The target is the sulfur carrier subunit of molybdopterin synthase from Bacillota, a small protein involved in making the molybdenum cofactor.

Target sequence: MAHIKYYGNMRELTGKNEEDFEALTLSGLIDIIGNKYGKAAKKAAKSSLIVADSEKVLAIRKVKLQSSSEVGFFPMCCGG

The binder is a 125-residue nanobody, starting from: QVQLVESGGGSVQAGGSLRLSCAASGTTSKVFAYGWFRQAPGKEREGVAALIRAIGITYYADSVKGRFTVSLDNAKNTVYLQMNSLKPEDTALYYCAAVRNIPFDMLDPDNYDYWGQGTQVTVSA

Co-folded model of the target and the binder:
């Protein structure tokens, strides 16, 4: 399972700091988040700065995940 | 394996400035975040500032917001802490730290795996 860390508004929208999902792609992972937590959470996930396996995600559609993958969602802007 | 070496500590009067450096070496491409921590005599080590290597997002303790700035020079693998408007309560041994996995709390020292030996900062009234 891919291991997910939420920061900022993603913690508020999910009510969690972290969780695990079965997903083979980042696009699929974001779909699962949307199905579980709703449109606002999906939109926020897609608008986040995303780090997957220590690297910045430049294009969500191009990212594949492994069972050892770590994915973090970070806000682009907080308070500014 | 990541090695961290701090420098730039010293003595300064209240209101002054110092810039700490942390030279990182080893498998630095695997580092998720760098953090600055401090420990004053008789106190627990506390988080000061942190920076996510890949995306540049920073976090600050409330006590240093607006006064301290963390930054990274990727070409030199060197993390900086610019400390302005220093106060006597900023006196501490300052540590650079690194973590490879995404932490639960960016400013919690228990989440960091690699540590430097520290550099002393002393702020006189």
């Amino acid at each position: 399972m891919a291991h997910i860390k939420y920061y900022g508004n993603m913690r508020e929208l999910t009510g969690k700091n972290e969780e695990d999902f079965e997903a083979l792609t980042l696009s699929g992972l974001i779909d699962i988040i949307g199905n579980k937590y709703g449109k606002a959470a999906k939109k926020a996930a897609k608008s986040s700065l995303i780090v997957a396996d220590s690297e910045k995600v430049l294009a969500i559609r191009k990212v594949k995940l492994q069972s050892s993958s770590e994915v973090g969602f970070f806000p682009m802007c907080c308070g500014g | 394996q990541v090695q961290l070496v701090e420098s730039g500590g010293g003595s300064v009067q209240a209101g002054g400035s110092l810039r700490l450096s942390c030279a990182a070496s080893g498998t630095t491409s695997k580092v998720f975040a760098y953090g600055w921590f401090r420990q004053a005599p008789g106190k627990e080590r506390e988080g000061v500032a942190a920076l996510i290597r890949a995306i540049g997002i920073t976090y600050y303790a409330d006590s240093v917001k607006g006064r301290f700035t963390v930054s990274l020079d990727n070409a030199k693998n060197t993390v900086y802490l610019q400390m302005n408007s220093l106060k006597p309560e900023d006196t501490a041994l300052y540590y650079c730290a690194a973590v490879r996995n995404i932490p639960f709390d960016m400013l919690d020292p228990d989440n960091y795996d690699y540590w430097g030996q520290g550099t002393q900062v002393t702020v006189s009234a």

The site spans strands and adjoining loops, with the nanobody's CDR1 and CDR2 around target L49, V51, F74 and S54 to K56, and its CDR3 along target K5, Y7, R11 and E70. Numbering is sequential along each chain, not by an antibody scheme. All structures and outcomes here are predicted, not measured.

Each candidate is compared with the parent sequence, the best design so far. Substitutions are always in the binder.

## Candidate 1

When F32I/I102V/M106I is applied, predicted binding weakens sharply. In the parent sequence, F32 rests against target V51 and F74, I102 against target K5, E70 and V71, and M106 against target Y7. The variant cannot be placed reliably, so the responsible change is unclear.

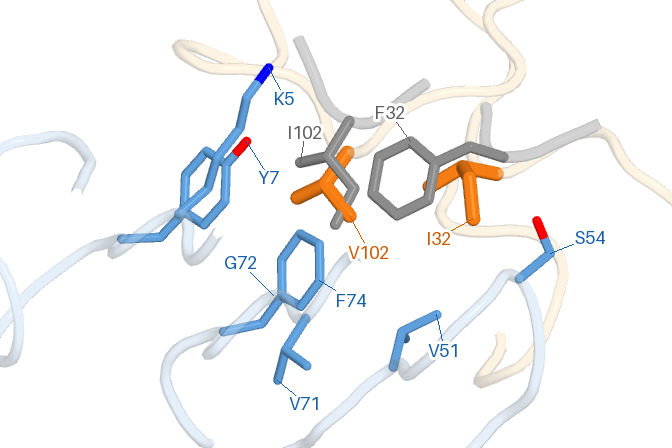
I102V and F32I near target K5, V51 and F74, with old side chains gray, new ones orange and target residues blue. These views use one predicted model apiece and draw its polar contacts as dashes; a bond that most other predictions lack is treated as absent in the text.

## Candidate 2

There is reason to expect that S29Q/I102H/M106F makes binding much weaker. S29 only grazes target S54 and E55, whereas I102 and M106 make firmer contacts and both receive rings. Crowding is plausible, but no dependable structure emerges to show it.

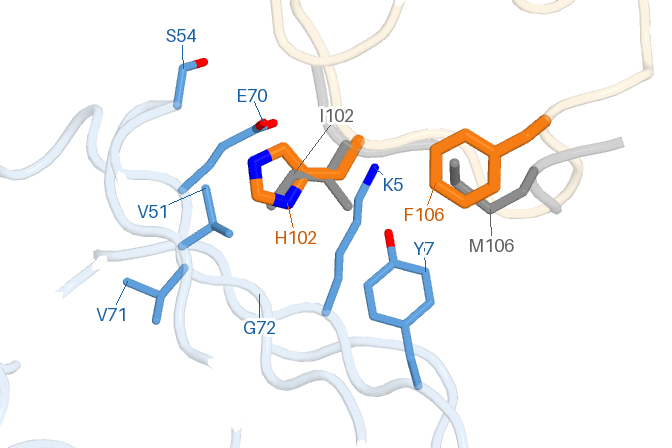
I102H and M106F near target K5, Y7 and E70.

## Candidate 3

The predicted effect of A54D/I55M/P103M is strongly unfavorable. Binder A54 lies against target E55 and K56, binder I55 nestles among target L49, V51, K56 and F74, and P103 hydrogen-bonds through its backbone to target Y7. The variant's position is uncertain, leaving these changes inseparable.

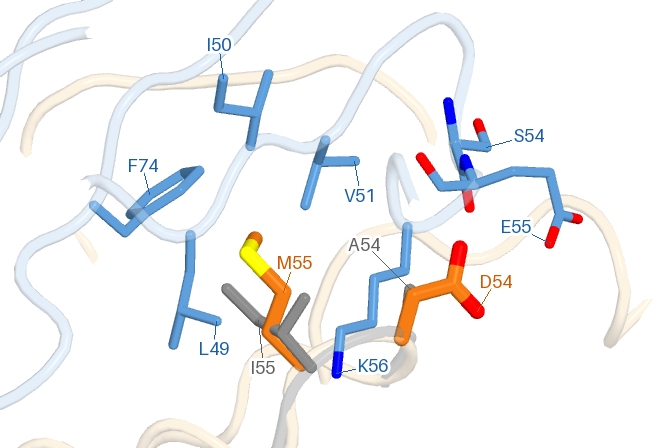
I55M and A54D, overlaid on the parent sequence's pose, near target V51, E55 and K56.

## Candidate 4

The A54D/I102W variant is modelled as binding far more weakly than the parent sequence. Aspartate may repel target E55, and tryptophan may overfill the space beside target K5 and E70. Without a trustworthy complex, both ideas remain conjecture.

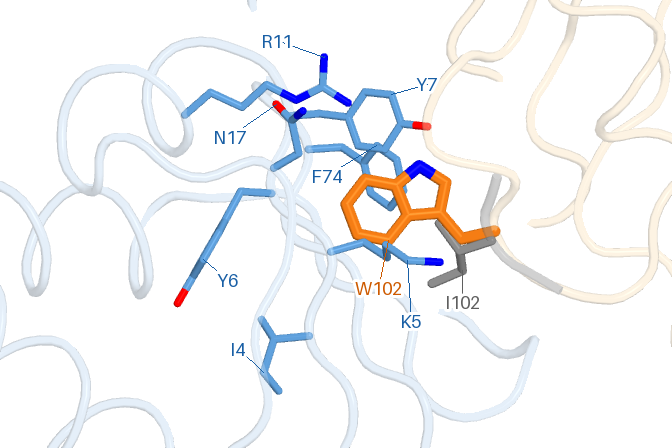
I102W, overlaid on the parent sequence's pose, near target K5, Y7 and F74.

## Candidate 5

With F104M, binding should strengthen. F104 in CDR3 contributes only backbone hydrogen bonds, to target Y7 and R11. Methionine keeps them and also settles against target K5, N17 and E18, probably because a non-aromatic chain fits along these polar residues better than a flat ring. This becomes the parent sequence.

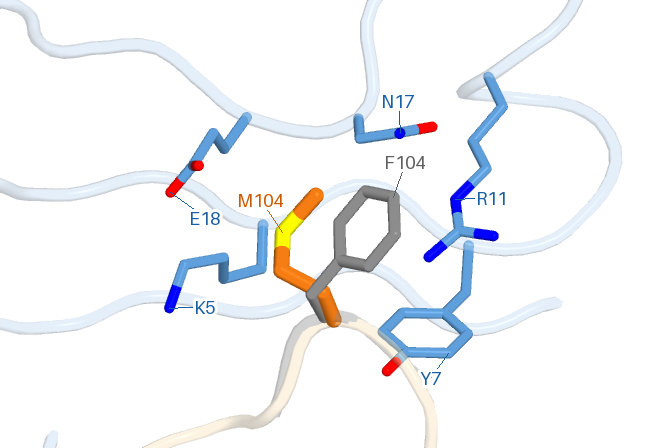
F104M beside target K5, N17 and E18.

## Candidate 6

I102V is expected to weaken binding greatly. Isoleucine lies against target K5 and E70 and hydrogen-bonds to both through its backbone. Valine is just one carbon smaller, yet no reliable binding mode remains, suggesting that the side chain's fit helps seat CDR3.

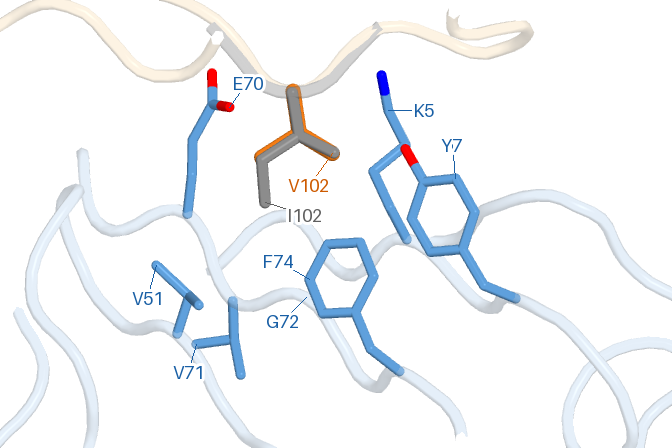
I102V near target K5, E70 and V71.

## Candidate 7

For I57L/M106G, the computed effect is strongly unfavorable. I57 in CDR2 meets target L49, while M106 covers target Y7. Glycine removes that cover and may loosen CDR3, but the variant has no credible placement and neither substitution is isolated.

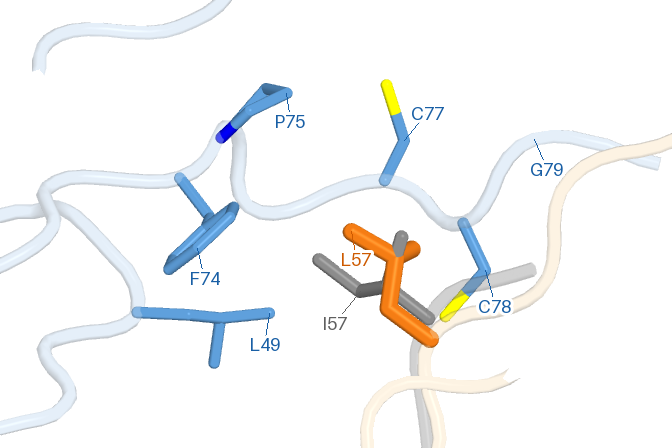
I57L near target L49, F74 and C77.

## Candidate 8

The P103V variant is predicted to bind far more weakly than the parent sequence. The backbone bond to target Y7 survives, and new contacts form, including binder T58 and Y59 with target G80. Contacts do not explain the loss; proline may be holding CDR3 in shape.

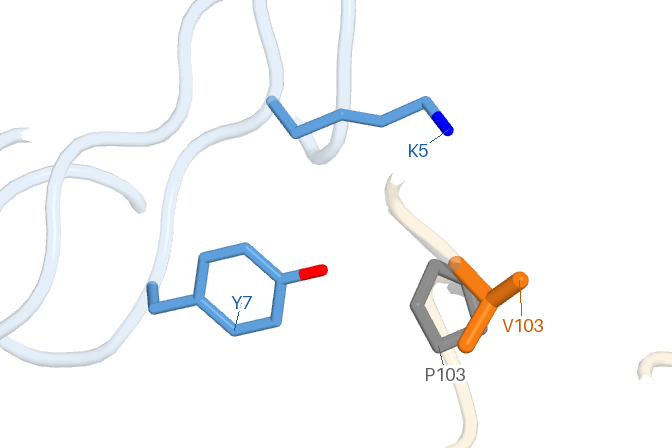
P103V beside target K5 and Y7.

## Candidate 9

When S29N/Y59V/M106L is applied, binding should weaken. N29 stays as marginal as serine, and L106 still meets target Y7. V59 in CDR2 loses the tyrosine's contact with target Y7, making that shortening the likeliest cause, though it is not tested alone.

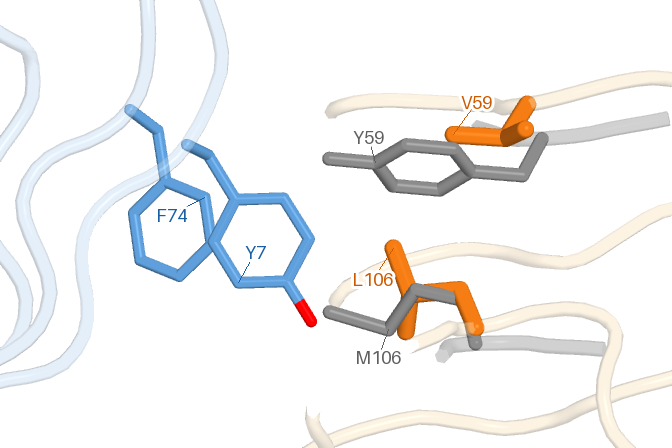
M106L and Y59V near target Y7 and F74.

## Candidate 10

There is reason to expect that I57V/M104V makes binding stronger. V57 now only brushes target L49. V104 loses target N17 but still meets K5 and E18 and keeps its backbone bonds. The reduced contact does not explain the gain. Both substitutions enter the parent sequence.

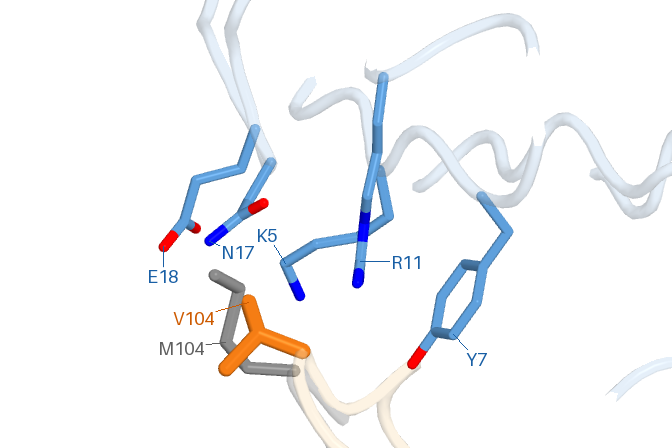
M104V beside target K5, N17 and E18.

## Candidate 11

The predicted effect of K30R/V57L/V104I is favorable. R30 in CDR1 retains the backbone bond to target S54. L57 trades a faint contact with target L49 for F74 and C77. I104 regains target N17, keeping the backbone bond to target R11 but not Y7. Fuller nonpolar packing may explain the gain, and all three substitutions carry forward.

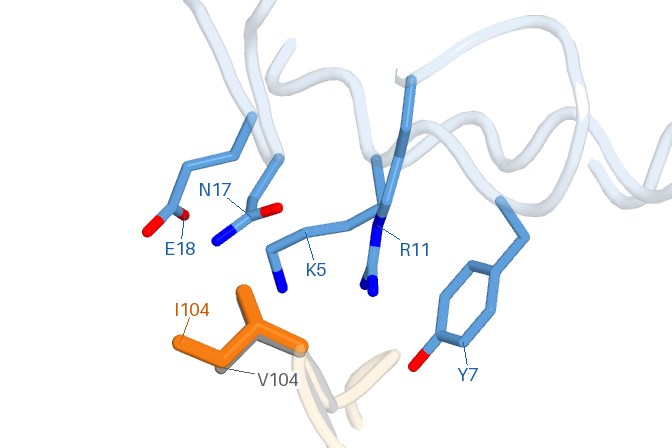
V104I beside target K5, R11, N17 and E18.

## Candidate 12

The A54N variant is computed to bind much more weakly than the parent sequence. Asparagine exchanges alanine's snug contact with target E55 and K56 for a hydrogen bond to the target S54 backbone. Neighboring binder R53 loses its own bond there and its salt bridge to target E55, which probably outweighs the new bond.

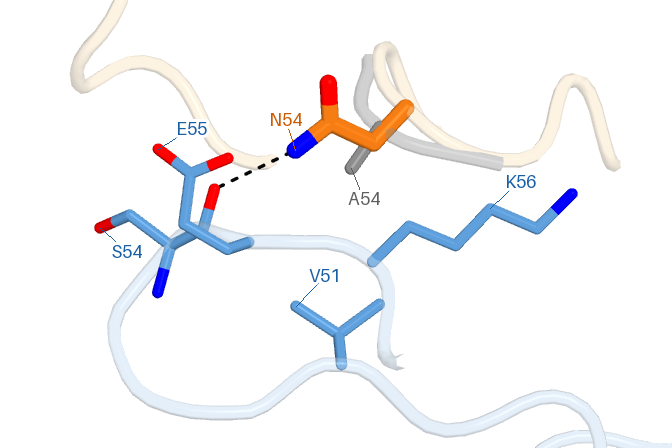
A54N near target S54, E55 and K56.

## Candidate 13

With I102H, predicted binding falls steeply. Histidine keeps the backbone bonds, reaches target V51 and hydrogen-bonds to the target S54 backbone. However, it no longer lies against target K5, and binder Y59 leaves target Y7. The polar ring seems to shift how the nanobody sits.

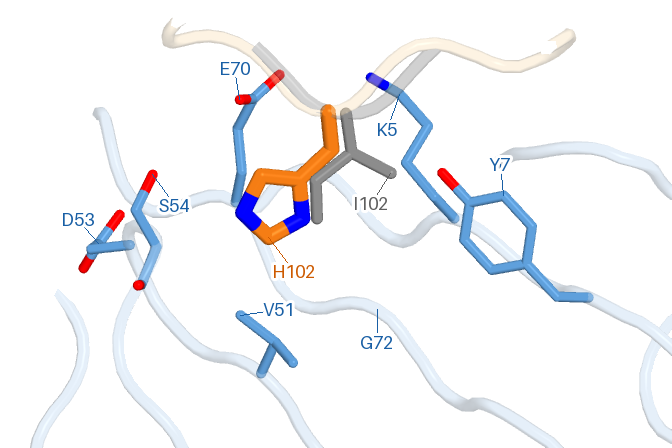
I102H near target K5, V51, S54 and E70.

## Candidate 14

I104F is expected to make binding much weaker. Phenylalanine makes backbone bonds to target Y7 and R11 but gives up isoleucine's contact with target K5, N17 and E18. This mirrors candidate 5 and supports an aliphatic side chain here.

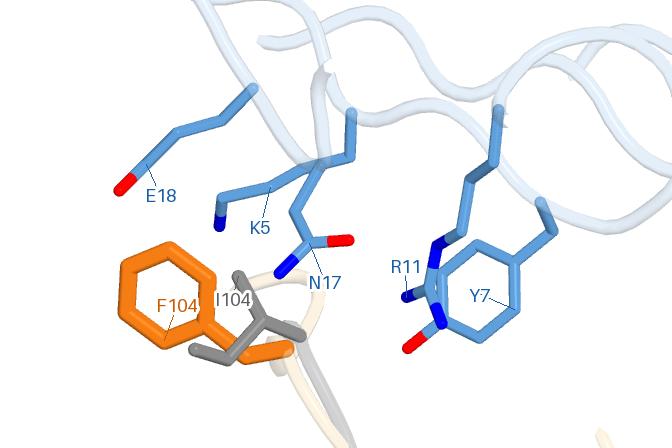
I104F beside target K5, N17 and E18.

## Candidate 15

The predicted effect of R30S is about neutral. Both residues bond to target S54 through the binder backbone, so the long, charged side chain appears dispensable. The parent sequence keeps R30.

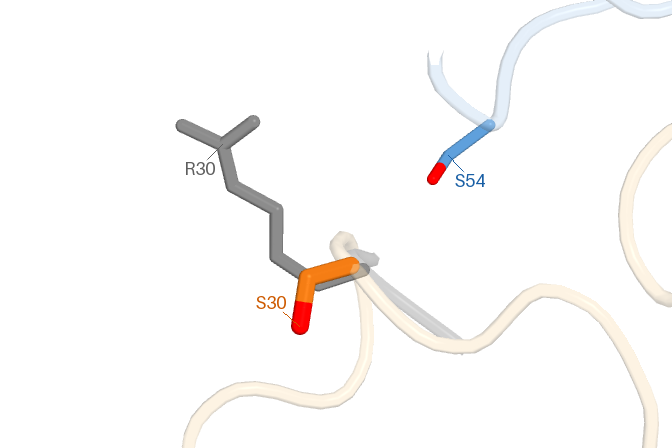
R30S beside target S54.

## Candidate 16

The S29L variant is modelled as roughly on par with the parent sequence. Leucine, like serine, only skims target S54 and E55, so its larger nonpolar surface probably has little to engage. S29 stays.

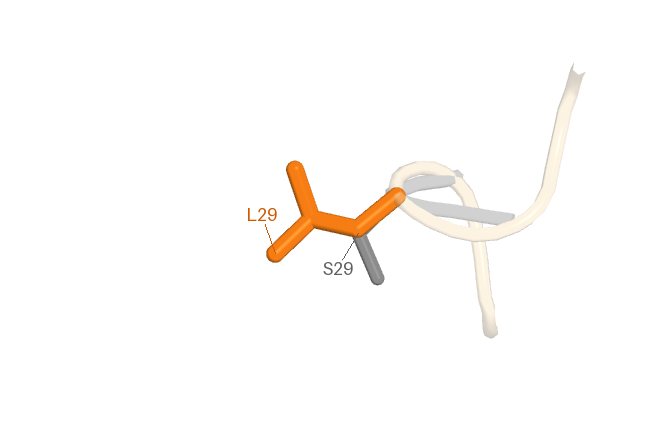
S29L, with no target residue close enough to be drawn.

## Candidate 17

When R30H/I102W is applied, binding should weaken greatly. H30 loses the bond to target S54. W102 spreads onto target V51, G72 and F74 but drops its backbone bond to target E70. Binder F32 leaves target V51, and the salt bridge from binder R53 breaks. The bulky ring may displace its neighbors, although R30H could contribute.

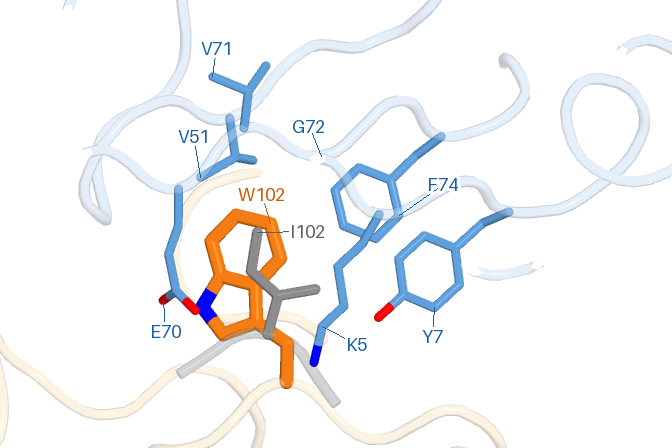
I102W near target V51, E70, G72 and F74.

## Candidate 18

There is reason to expect that F32Y/R100K makes binding far weaker. Y32 gains hydrogen bonds to the target backbone at D53, S54 and E70 but leaves target F74, and binder Y59 loses target Y7. Position 100 in CDR3 remains marginal. The added hydroxyl may pull the ring off its nonpolar seat, though the two changes are not separated.

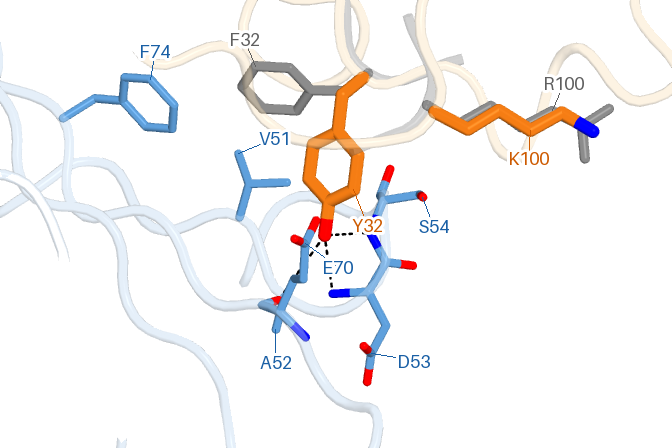
F32Y and R100K near target V51, D53, S54 and F74.

## The resulting design

The best design is candidate 11, which differs from the start by K30R/I57L/F104I. Its interface is confidently modelled, and its predicted binding is far stronger than the starting design's.

Final sequence: QVQLVESGGGSVQAGGSLRLSCAASGTTSRVFAYGWFRQAPGKEREGVAALIRAIGLTYYADSVKGRFTVSLDNAKNTVYLQMNSLKPEDTALYYCAAVRNIPIDMLDPDNYDYWGQGTQVTVSA

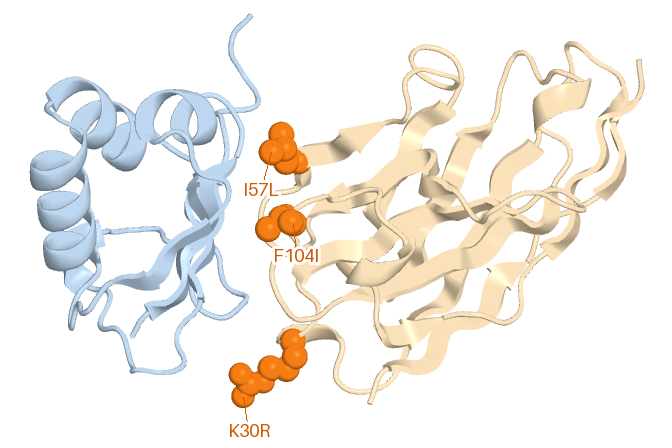
The final complex, with the target pale blue, the binder pale orange and side chains that differ from the start as orange spheres.

## What the target favors

The predictions favor a CDR3 held by backbone hydrogen bonds to target K5, Y7, R11 and E70. It does best with isoleucine at 102, proline at 103 and an aliphatic residue at 104, such as isoleucine, lying against target K5, N17 and E18. Binder Y59 and M106 cover target Y7, though neither is tested alone.

Around target V51 and F74, the favored design presents nonpolar side chains: binder F32, I52, I55 and L57, the last also reaching target C77. A small alanine at binder 54 appears to leave R53 free to pair with target E55. Positions 29 and 30 show some tolerance.

The predictions argue against shrinking or enlarging I102, replacing P103, placing phenylalanine at 104, or putting a larger polar residue at binder 54. New hydrogen bonds or broader contact do not appear to pay when they displace interactions already in place.